User: The target is a bacterial peptidyl-prolyl cis-trans isomerase: MKKIFFCLTLTLATLLTGCGGGSNNTPSGPTLLQTTDTLVGTGASAVAGNTLTVNYTGWLYDATAAQNHGKQFDSSVGRAPFSFKLGAGQVIAGWDQGMVGMKVGGKRTLIIPSALGYGSSGAGGGLIPPNAALVFDVELIAIQ

The starting design is a 64-residue minibinder: EDVERRLRRYLSDANLAVYREAAREPGDRLFRERFARYVERRPGVSFLLLSPRALDAIRAELAQ

A model of the two together, with the target as the first chain:
């Protein structure tokens, strides 16, 4: 038996895409930070300068997926909480901006545009591709 | 050698990739062991979520 695969010969000139200004009109993901409290906490409210202790899970943003959960790339669940100083530039900007006002015991979903995440560089050895938007579910365990 | 196997209990694949890059320099055995112990004391740590500046500060502390 011979395997005969006719390759799809797609010799399409790439000059058909609009030049100039058109690149701003391609909505491939969120352009602004979005936060949604999935549970409002009853404890203290986070402000810049606080040290937060959180549980989290992070996914690549996927507009077609339930809750926009694409590929999961990181999680503290089943291990131990992560601690950082809010507003100090210790973490990606979407976290520093997105967790302000969160209350202890609360849960928040962050949809982070690439500009507030890892930008055009990506991260994690390519596991987070360039220009990727992110989704995080975060639980605020404690403020110090 | 066994350091990465130990760290897999605590770090996702994305975080291991960041660890490999961060631990390459100075890259000696003592530095890598201090890095591993840092993680074992903070098993929820995410090197991926840390800014480059924050990660460099940790590297500098562990290199001493």
């Amino acid at each position: 038996m011979k395997k005969i695969f006719f390759c799809l010969t797609l010799t399409l000139a790439t000059l058909l895409t609009g030049c100039g200004g058109g690149s701003n009109n391609t909505p491939s993901g969120p352009t602004l930070l979005q936060t949604t409290d999935t549970l409002v906490g009853t404890g203290a409210s986070a402000v810049a300068g606080n040290t937060l202790t959180v549980n989290y899970t992070g996914w690549l943003y996927d507009a077609t997926a339930a809750q926009n959960h694409g590929k999961q790339f990181d999680s503290s669940v089943g291990r131990a909480p992560f601690s950082f100083k809010l507003g100090a530039g210790q973490v990606i900007a979407g976290w520093d901006q997105g967790m302000v006002g969160m209350k202890v015991g609360g849960k928040r979903t962050l949809i982070i545009p690439s500009a507030l995440g890892y930008g055009s560089s990506g991260a994690g050895g390519g596991l987070i591709p360039p220009n990727a938007a992110l989704v995080f579910d975060v639980e605020l365990i404690a403020i110090q | 050698e066994d350091v990465e196997r130990r760290l897999r209990r605590y770090l996702s694949d994305a975080n291991l990739a960041v660890y490999r890059e961060a631990a390459r320099e100075p890259g000696d055995r003592l530095f890598r062991e201090r890095f591993a112990r840092y993680v074992e004391r903070r098993p929820g740590v995410s090197f991926l979520l840390l800014s480059p500046r924050a990660l460099d500060a940790i590297r500098a502390e562990l290199a001493q």

What does the site look like?

Expert: Target Tyr56, Phe82, Ile92, Trp95 and Phe136 form a hydrophobic pocket around binder Leu49. On the same binder loop, Leu48 lies against a neighboring patch that includes target Phe73, Tyr118 and Ile128. Target Asp74 hydrogen-bonds with binder Ser12, Asn15 and Ser46. Every structure and effect on binding here is computed rather than measured.

User: The first trial is Leu48Tyr/Ser51Thr. Besides filling its patch, binder Leu48 hydrogen-bonds through its backbone to target Tyr118, while binder Ser51 bonds to the backbone of target Gly89 and Gln90. What happens?

Expert: The pair ranks far worse than the start, and the binder cannot be placed reliably. Tyrosine may be too large for the patch, though threonine could also disturb the loop.

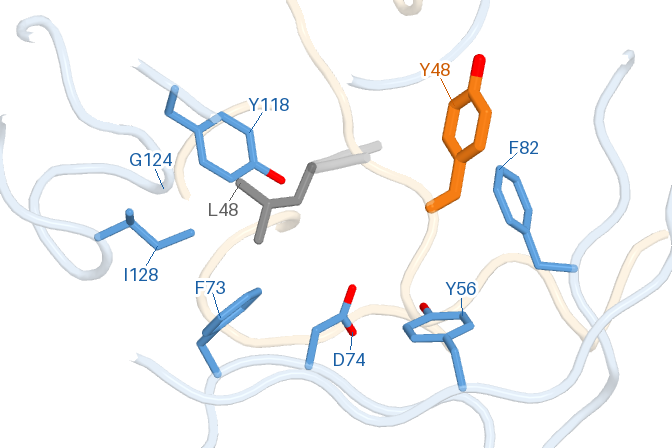
Leu48Tyr overlaid on the earlier pose, with the old side chain gray, the new one orange, and target residues including Phe73, Tyr118 and Ile128 blue. Each close-up shows one of several predicted models, with close polar atoms joined by dashes; some don't hold up in repeat predictions, and the text doesn't count them.

User: What about Asp13Leu/Val18Phe in helix 2, where the original residues graze target Leu127 and Gly124, respectively?

Expert: This is computed to be strongly unfavorable, with no dependable binding geometry. Extra hydrophobic bulk may not fit at this rim.

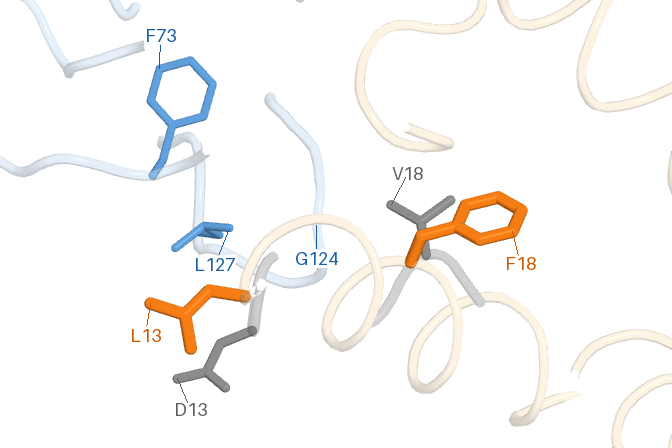
Asp13Leu/Val18Phe with target Phe73, Gly124 and Leu127.

User: And Arg9Gln/Leu11Phe/Ala14Ser? Binder Arg9 and Leu11 brush target Arg79, while binder Ala14 lightly meets target Phe73, Gly124 and Leu127.

Expert: It ranks far worse than the start. The placement is uncertain, and such faint original contacts do not explain the drop.

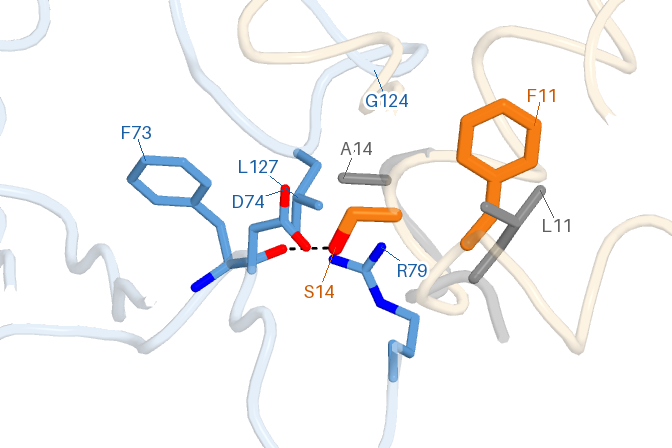
Leu11Phe/Ala14Ser with target Phe73, Arg79 and Leu127.

User: Ala14Tyr/Ser51Gln changes that same rim alanine and the serine bonded to target Gly89. How does it fare?

Expert: It ranks worse and has no trustworthy pose. A short serine may suit the close approach to the target backbone, or tyrosine may crowd the rim.

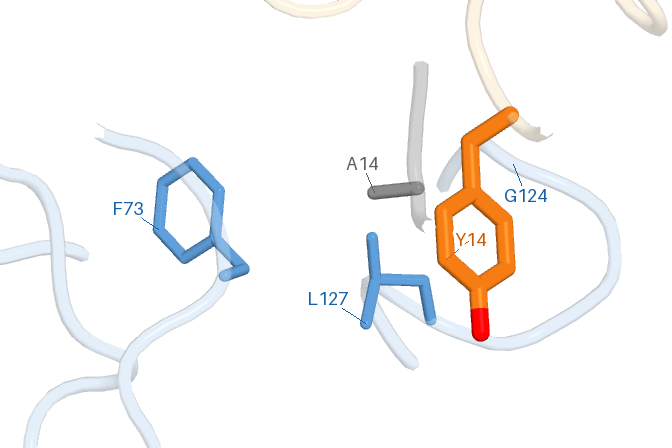
Ala14Tyr with target Phe73, Gly124 and Leu127.

User: What does Pro43Asp/Ser46Tyr/Leu48His do? In the binder loop, the proline rests on target Ala80, the serine bonds to target Asp74, and the leucine fills its patch.

Expert: The combination is computed to be strongly unfavorable, leaving the new contacts unclear. Losing a rigid proline, a compact serine and a nonpolar leucine together plausibly spoils the loop's fit.

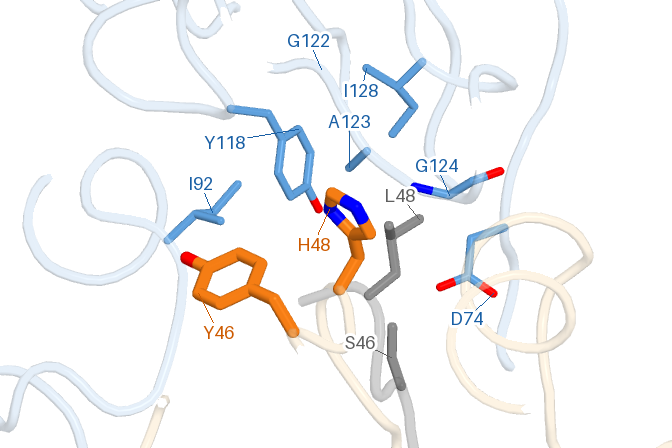
Ser46Tyr/Leu48His overlaid on the earlier pose, with target Asp74, Tyr118 and Ile128.

User: In Asp13Leu/Leu50Phe, the aspartate skims target Leu127 and the loop leucine leans on target Phe82. What is predicted?

Expert: The variant ranks far worse, without a settled position on the target. Both trials containing Asp13Leu fare badly, which casts suspicion on it, but neither isolates it.

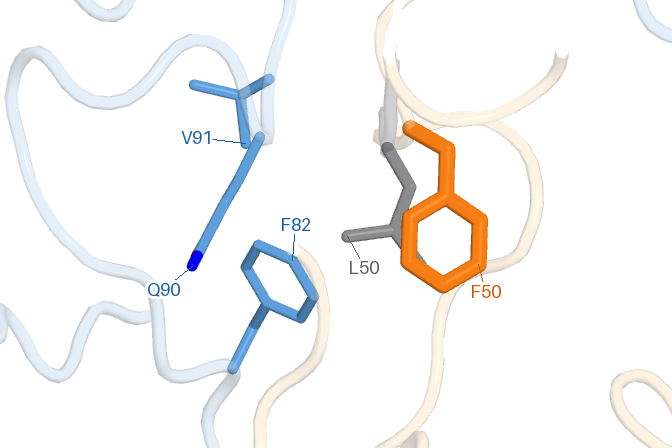
Leu50Phe with target Phe82, Gln90 and Val91.

User: Ser12Ala/Leu48Val trims a loop serine bonded to target Asp74 and the leucine against target Phe73 and Ile128. How does that rank?

Expert: It ranks far worse than the start, and no reliable complex emerges. Alanine lacks the bonding hydroxyl and valine has less reach than leucine, so either could be responsible.

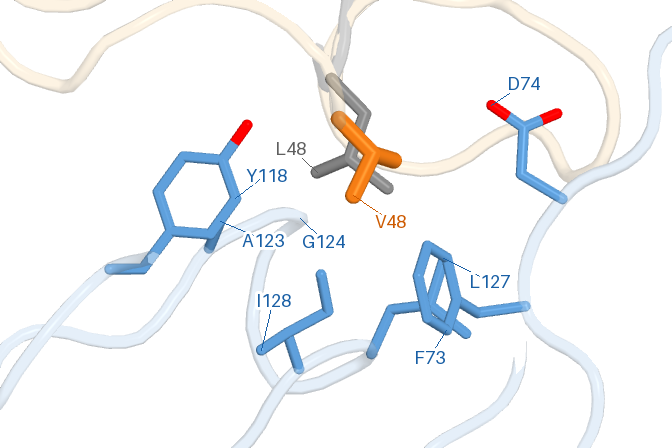
Leu48Val with target Phe73, Tyr118 and Ile128.

User: Pro26Arg/Ile58Val alters helices 2 and 4, at positions with no consistent target contact. What follows?

Expert: This is computed to be favorable and becomes the current lead. Neither new residue engages the target consistently, while binder Leu49 loses its packing against target Ile92, and binder Leu50 against target Phe82. The contacts do not explain the gain; an effect on the binder's own fold is possible.

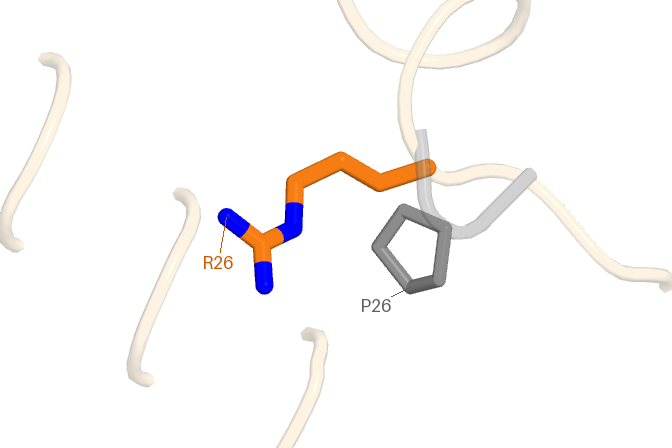
Pro26Arg, with the old binder overlaid on the new pose and no target residue near enough to draw.

User: On that lead, binder Ser12 bonds to target Asp74, and binder Ser46 bonds to target Tyr56 and Asp74 while touching target Phe82. What about Ser12Asn/Ser46Tyr?

Expert: It ranks far worse. The binder shifts: its Asn12 lies against target Arg79, its Tyr46 finds no stable partner, and its Pro43 no longer rests on target Ala80. The space around target Asp74 probably suits small side chains.

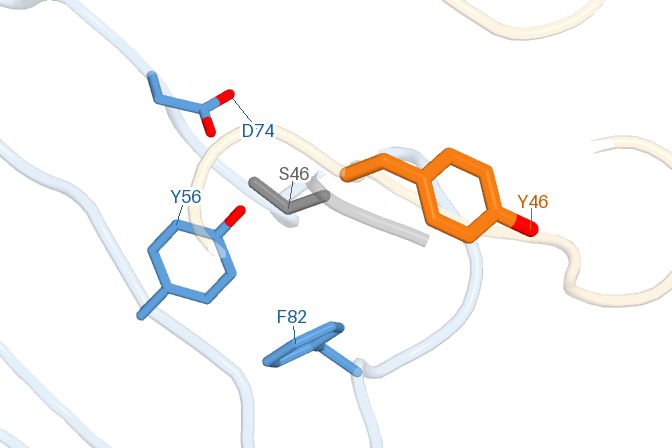
Ser46Tyr with target Tyr56, Asp74 and Phe82.

User: And Asp28Ser/Pro43Gly/Asp56Ala? Of these, only the proline has a steady contact, with target Ala80.

Expert: The set is computed to be unfavorable. Binder Gly43 only grazes target Ala80, although binder Leu49 regains packing with target Ile92. Glycine may loosen the loop, but the aspartate replacements could also matter.

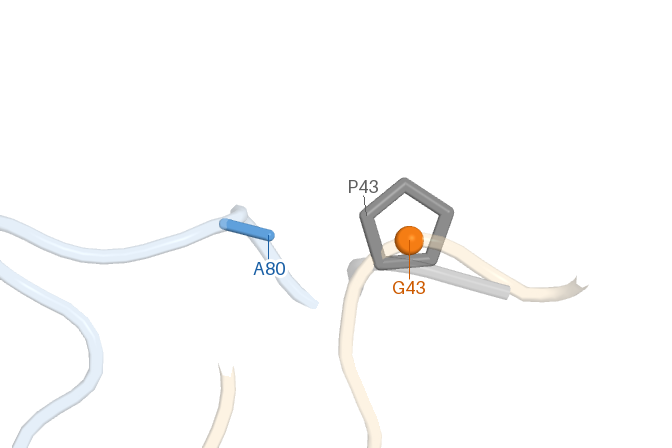
Pro43Gly with target Ala80, the old binder overlaid on the new pose.

User: How about Tyr10Leu/Ser12Gln/Ala17Met? The tyrosine's backbone bonds to target Arg79, the serine bonds to target Asp74, and the alanine sits against target Gly124.

Expert: Against the current lead it ranks far worse, with no credible placement. Glutamine and methionine may be too long where small residues approach the target closely.

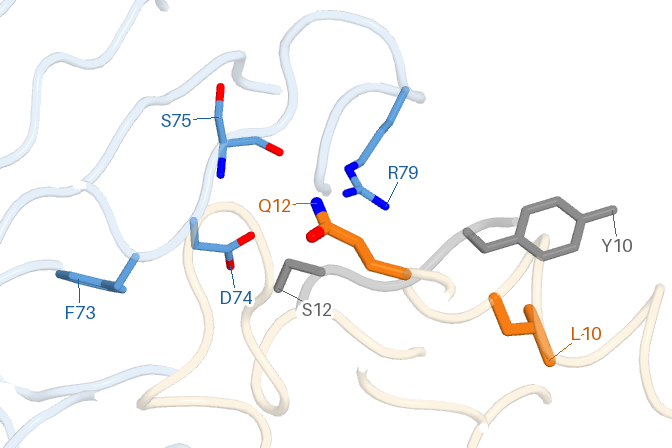
Tyr10Leu/Ser12Gln overlaid on the earlier pose, with target Asp74 and Arg79.

User: Ala14Ile/Leu48Ser enlarges the rim residue near target Leu127 and shrinks the one against target Tyr118 and Ile128. What is the result?

Expert: It is computed to be strongly unfavorable, and its geometry is unresolved. Tyrosine, histidine, valine and serine at binder position 48 all accompany large losses, suggesting that leucine's shape and hydrophobicity matter, though none appears alone.

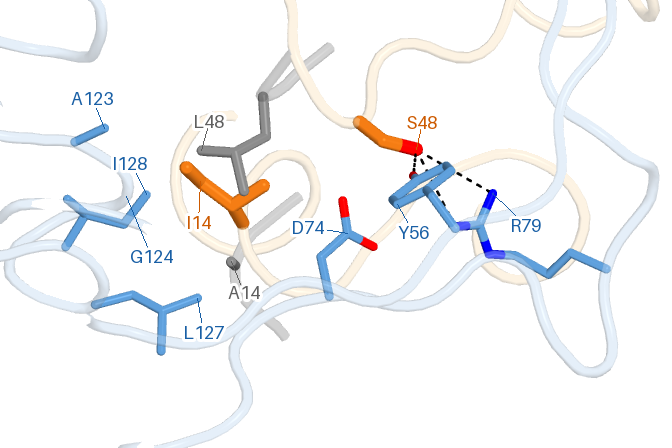
Ala14Ile/Leu48Ser with target Asp74, Leu127 and Ile128.

User: What of Gly44Tyr/Ser46Trp/Leu49Tyr? The glycine skims target Ala80, Pro81 and Phe82, the serine bonds to target Tyr56 and Asp74, and the leucine occupies the pocket.

Expert: This trial ranks far worse and yields no dependable pose. Three added aromatic side chains probably overfill a site already lined with rings.

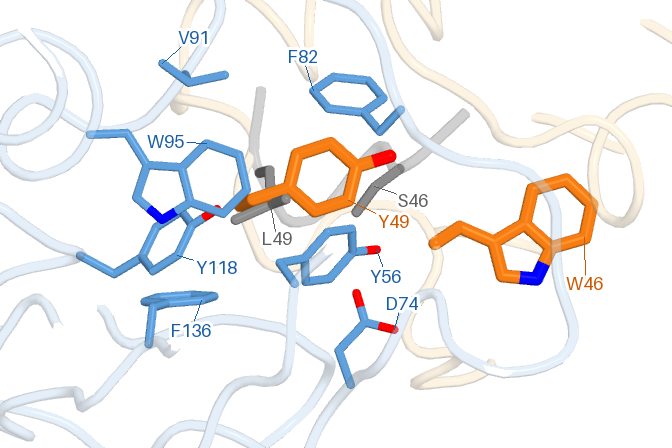
Ser46Trp/Leu49Tyr with target Tyr56, Phe82, Trp95 and Phe136.

User: In Tyr10Arg/Glu25Ser/Arg59Leu, only the helix 1 tyrosine has a regular contact, its backbone bond to target Arg79. How does this compare?

Expert: It ranks better, and all three mutations join the current lead. Binder Arg10 only brushes target Arg79, binder Pro43 loses its packing with target Ala80, and binder Ser46 loses its bonds to target Tyr56 and Asp74. These losses do not account for the improvement, and no single mutation can be credited.

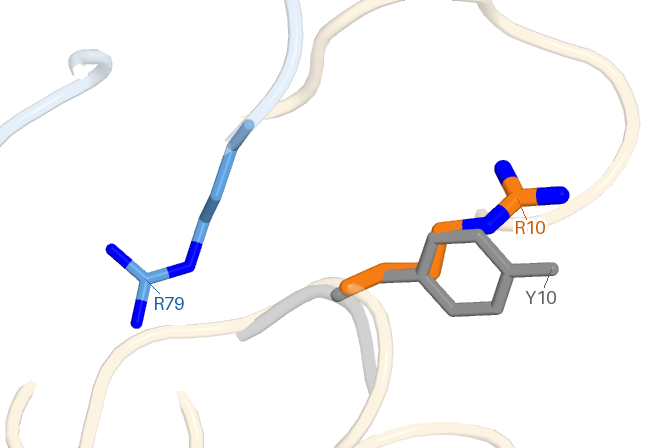
Tyr10Arg with target Arg79.

User: Binder Arg53, in helix 4, hydrogen-bonds to the backbone of target Ala88 and Gly89, and binder Ser12 still bonds to target Asp74. What does Ser12Arg/Arg53Tyr do?

Expert: The pair is computed to be strongly unfavorable, with uncertain placement. Arginine may be too bulky beside target Asp74 despite its complementary charge, and tyrosine may not reproduce the bonds to the target backbone.

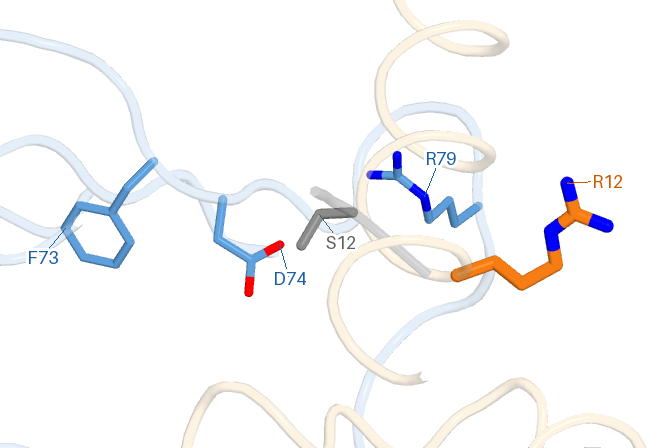
Ser12Arg overlaid on the earlier pose, with target Phe73, Asp74 and Arg79.

User: Arg10Tyr/Ser25Glu/Glu61Ala restores two starting residues and alters helix 4. Only the arginine reaches the target, faintly, at its Arg79. Where does this land?

Expert: It ranks worse. Binder Tyr10 also just grazes target Arg79, and binder Pro43 settles back against target Ala80. Binder Arg10 or Ser25 may therefore be useful, but Glu61Ala clouds that inference.

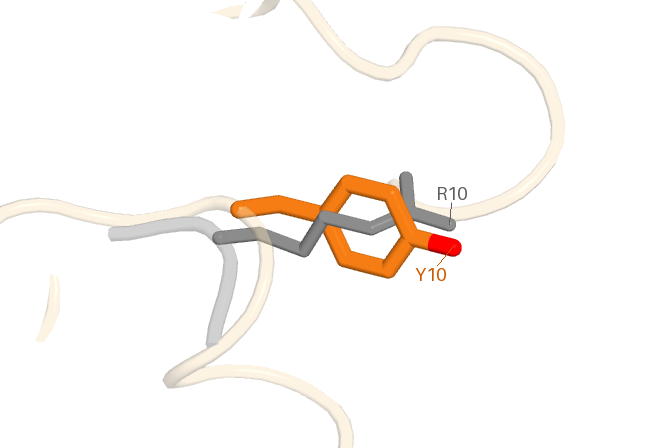
Arg10Tyr, with no target residue near enough to draw.

User: And Ser46Thr/Leu50Met? The serine now rests against target Phe82, and the leucine lightly meets target Gln90, Val91 and Ile92.

Expert: This ranks far worse. Binder Thr46 keeps the contact with target Phe82 and bonds to target Tyr56, while binder Met50 keeps the same light contacts. Binder Leu11 gains a backbone bond to target Arg79, and binder Arg53 loses its bond to target Gly89. That loss may contribute, but the contacts do not clearly explain so large a drop.

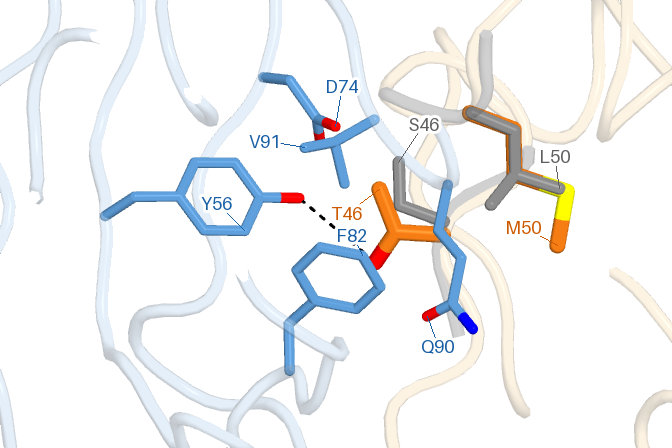
Ser46Thr/Leu50Met with target Tyr56, Phe82, Gln90 and Val91.

User: What about Asp13Phe/Pro43Ala/Arg53Glu? The aspartate brushes target Leu127, the proline skims target Ala80 and Pro81, and the arginine bonds to target Ala88 and Gly89.

Expert: It is computed to be strongly unfavorable, and the binder has no reliable orientation. Glutamate cannot donate arginine's hydrogen bonds to backbone carbonyls, which is one plausible cause among the three changes.

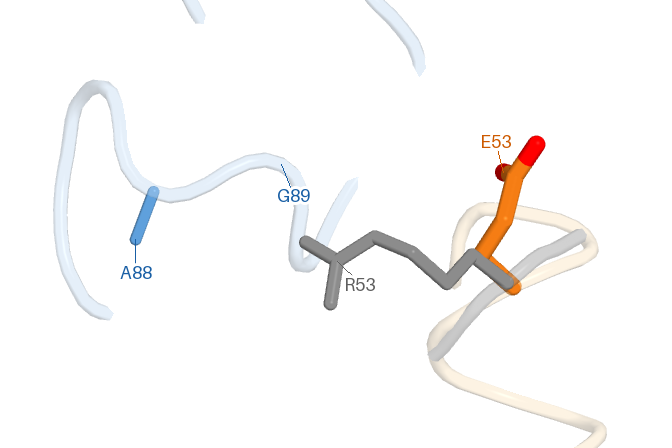
Arg53Glu with target Ala88 and Gly89.

User: Which design is best overall, and what does this target want?

Expert: The best carries Tyr10Arg/Glu25Ser/Pro26Arg/Ile58Val/Arg59Leu. It ranks far better than the start and has a confidently predicted interface: EDVERRLRRRLSDANLAVYREAARSRGDRLFRERFARYVERRPGVSFLLLSPRALDAVLAELAQ

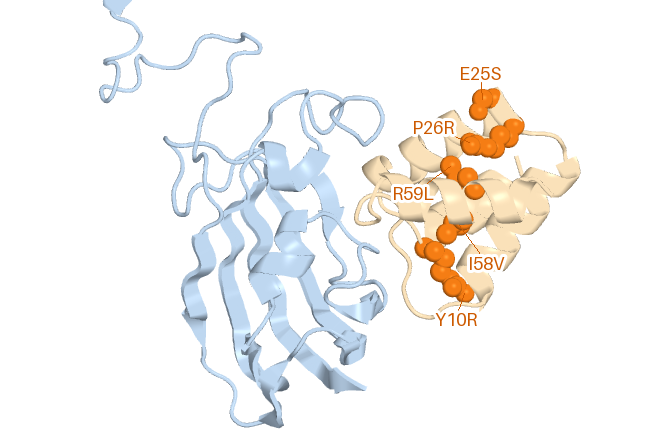
The final complex, with the target pale blue, the binder pale orange, and side chains that differ from the start as orange spheres.

The predictions favor leucines at binder positions 48 and 49, the first against target Phe73, Tyr118 and Ile128, the second among target Tyr56, Phe82, Trp95 and Phe136. Their backbones add hydrogen bonds to target Tyr118 and Ile92, respectively.

Around them, the favored binder keeps Ser12 and Asn15 as compact partners for target Asp74, and Ser51 and Arg53 as donors to the target backbone from Ala88 to Gln90. Small binder residues Ala17, Ser46 and Ala54 fit against target Gly124, Phe82 and Gln90, respectively.

The predictions disfavor replacing either central leucine, enlarging the interface serines, adding bulk at the rim or removing binder Arg53, although all this evidence comes from combined mutations. The computed gains come from keeping those interface residues and changing peripheral ones.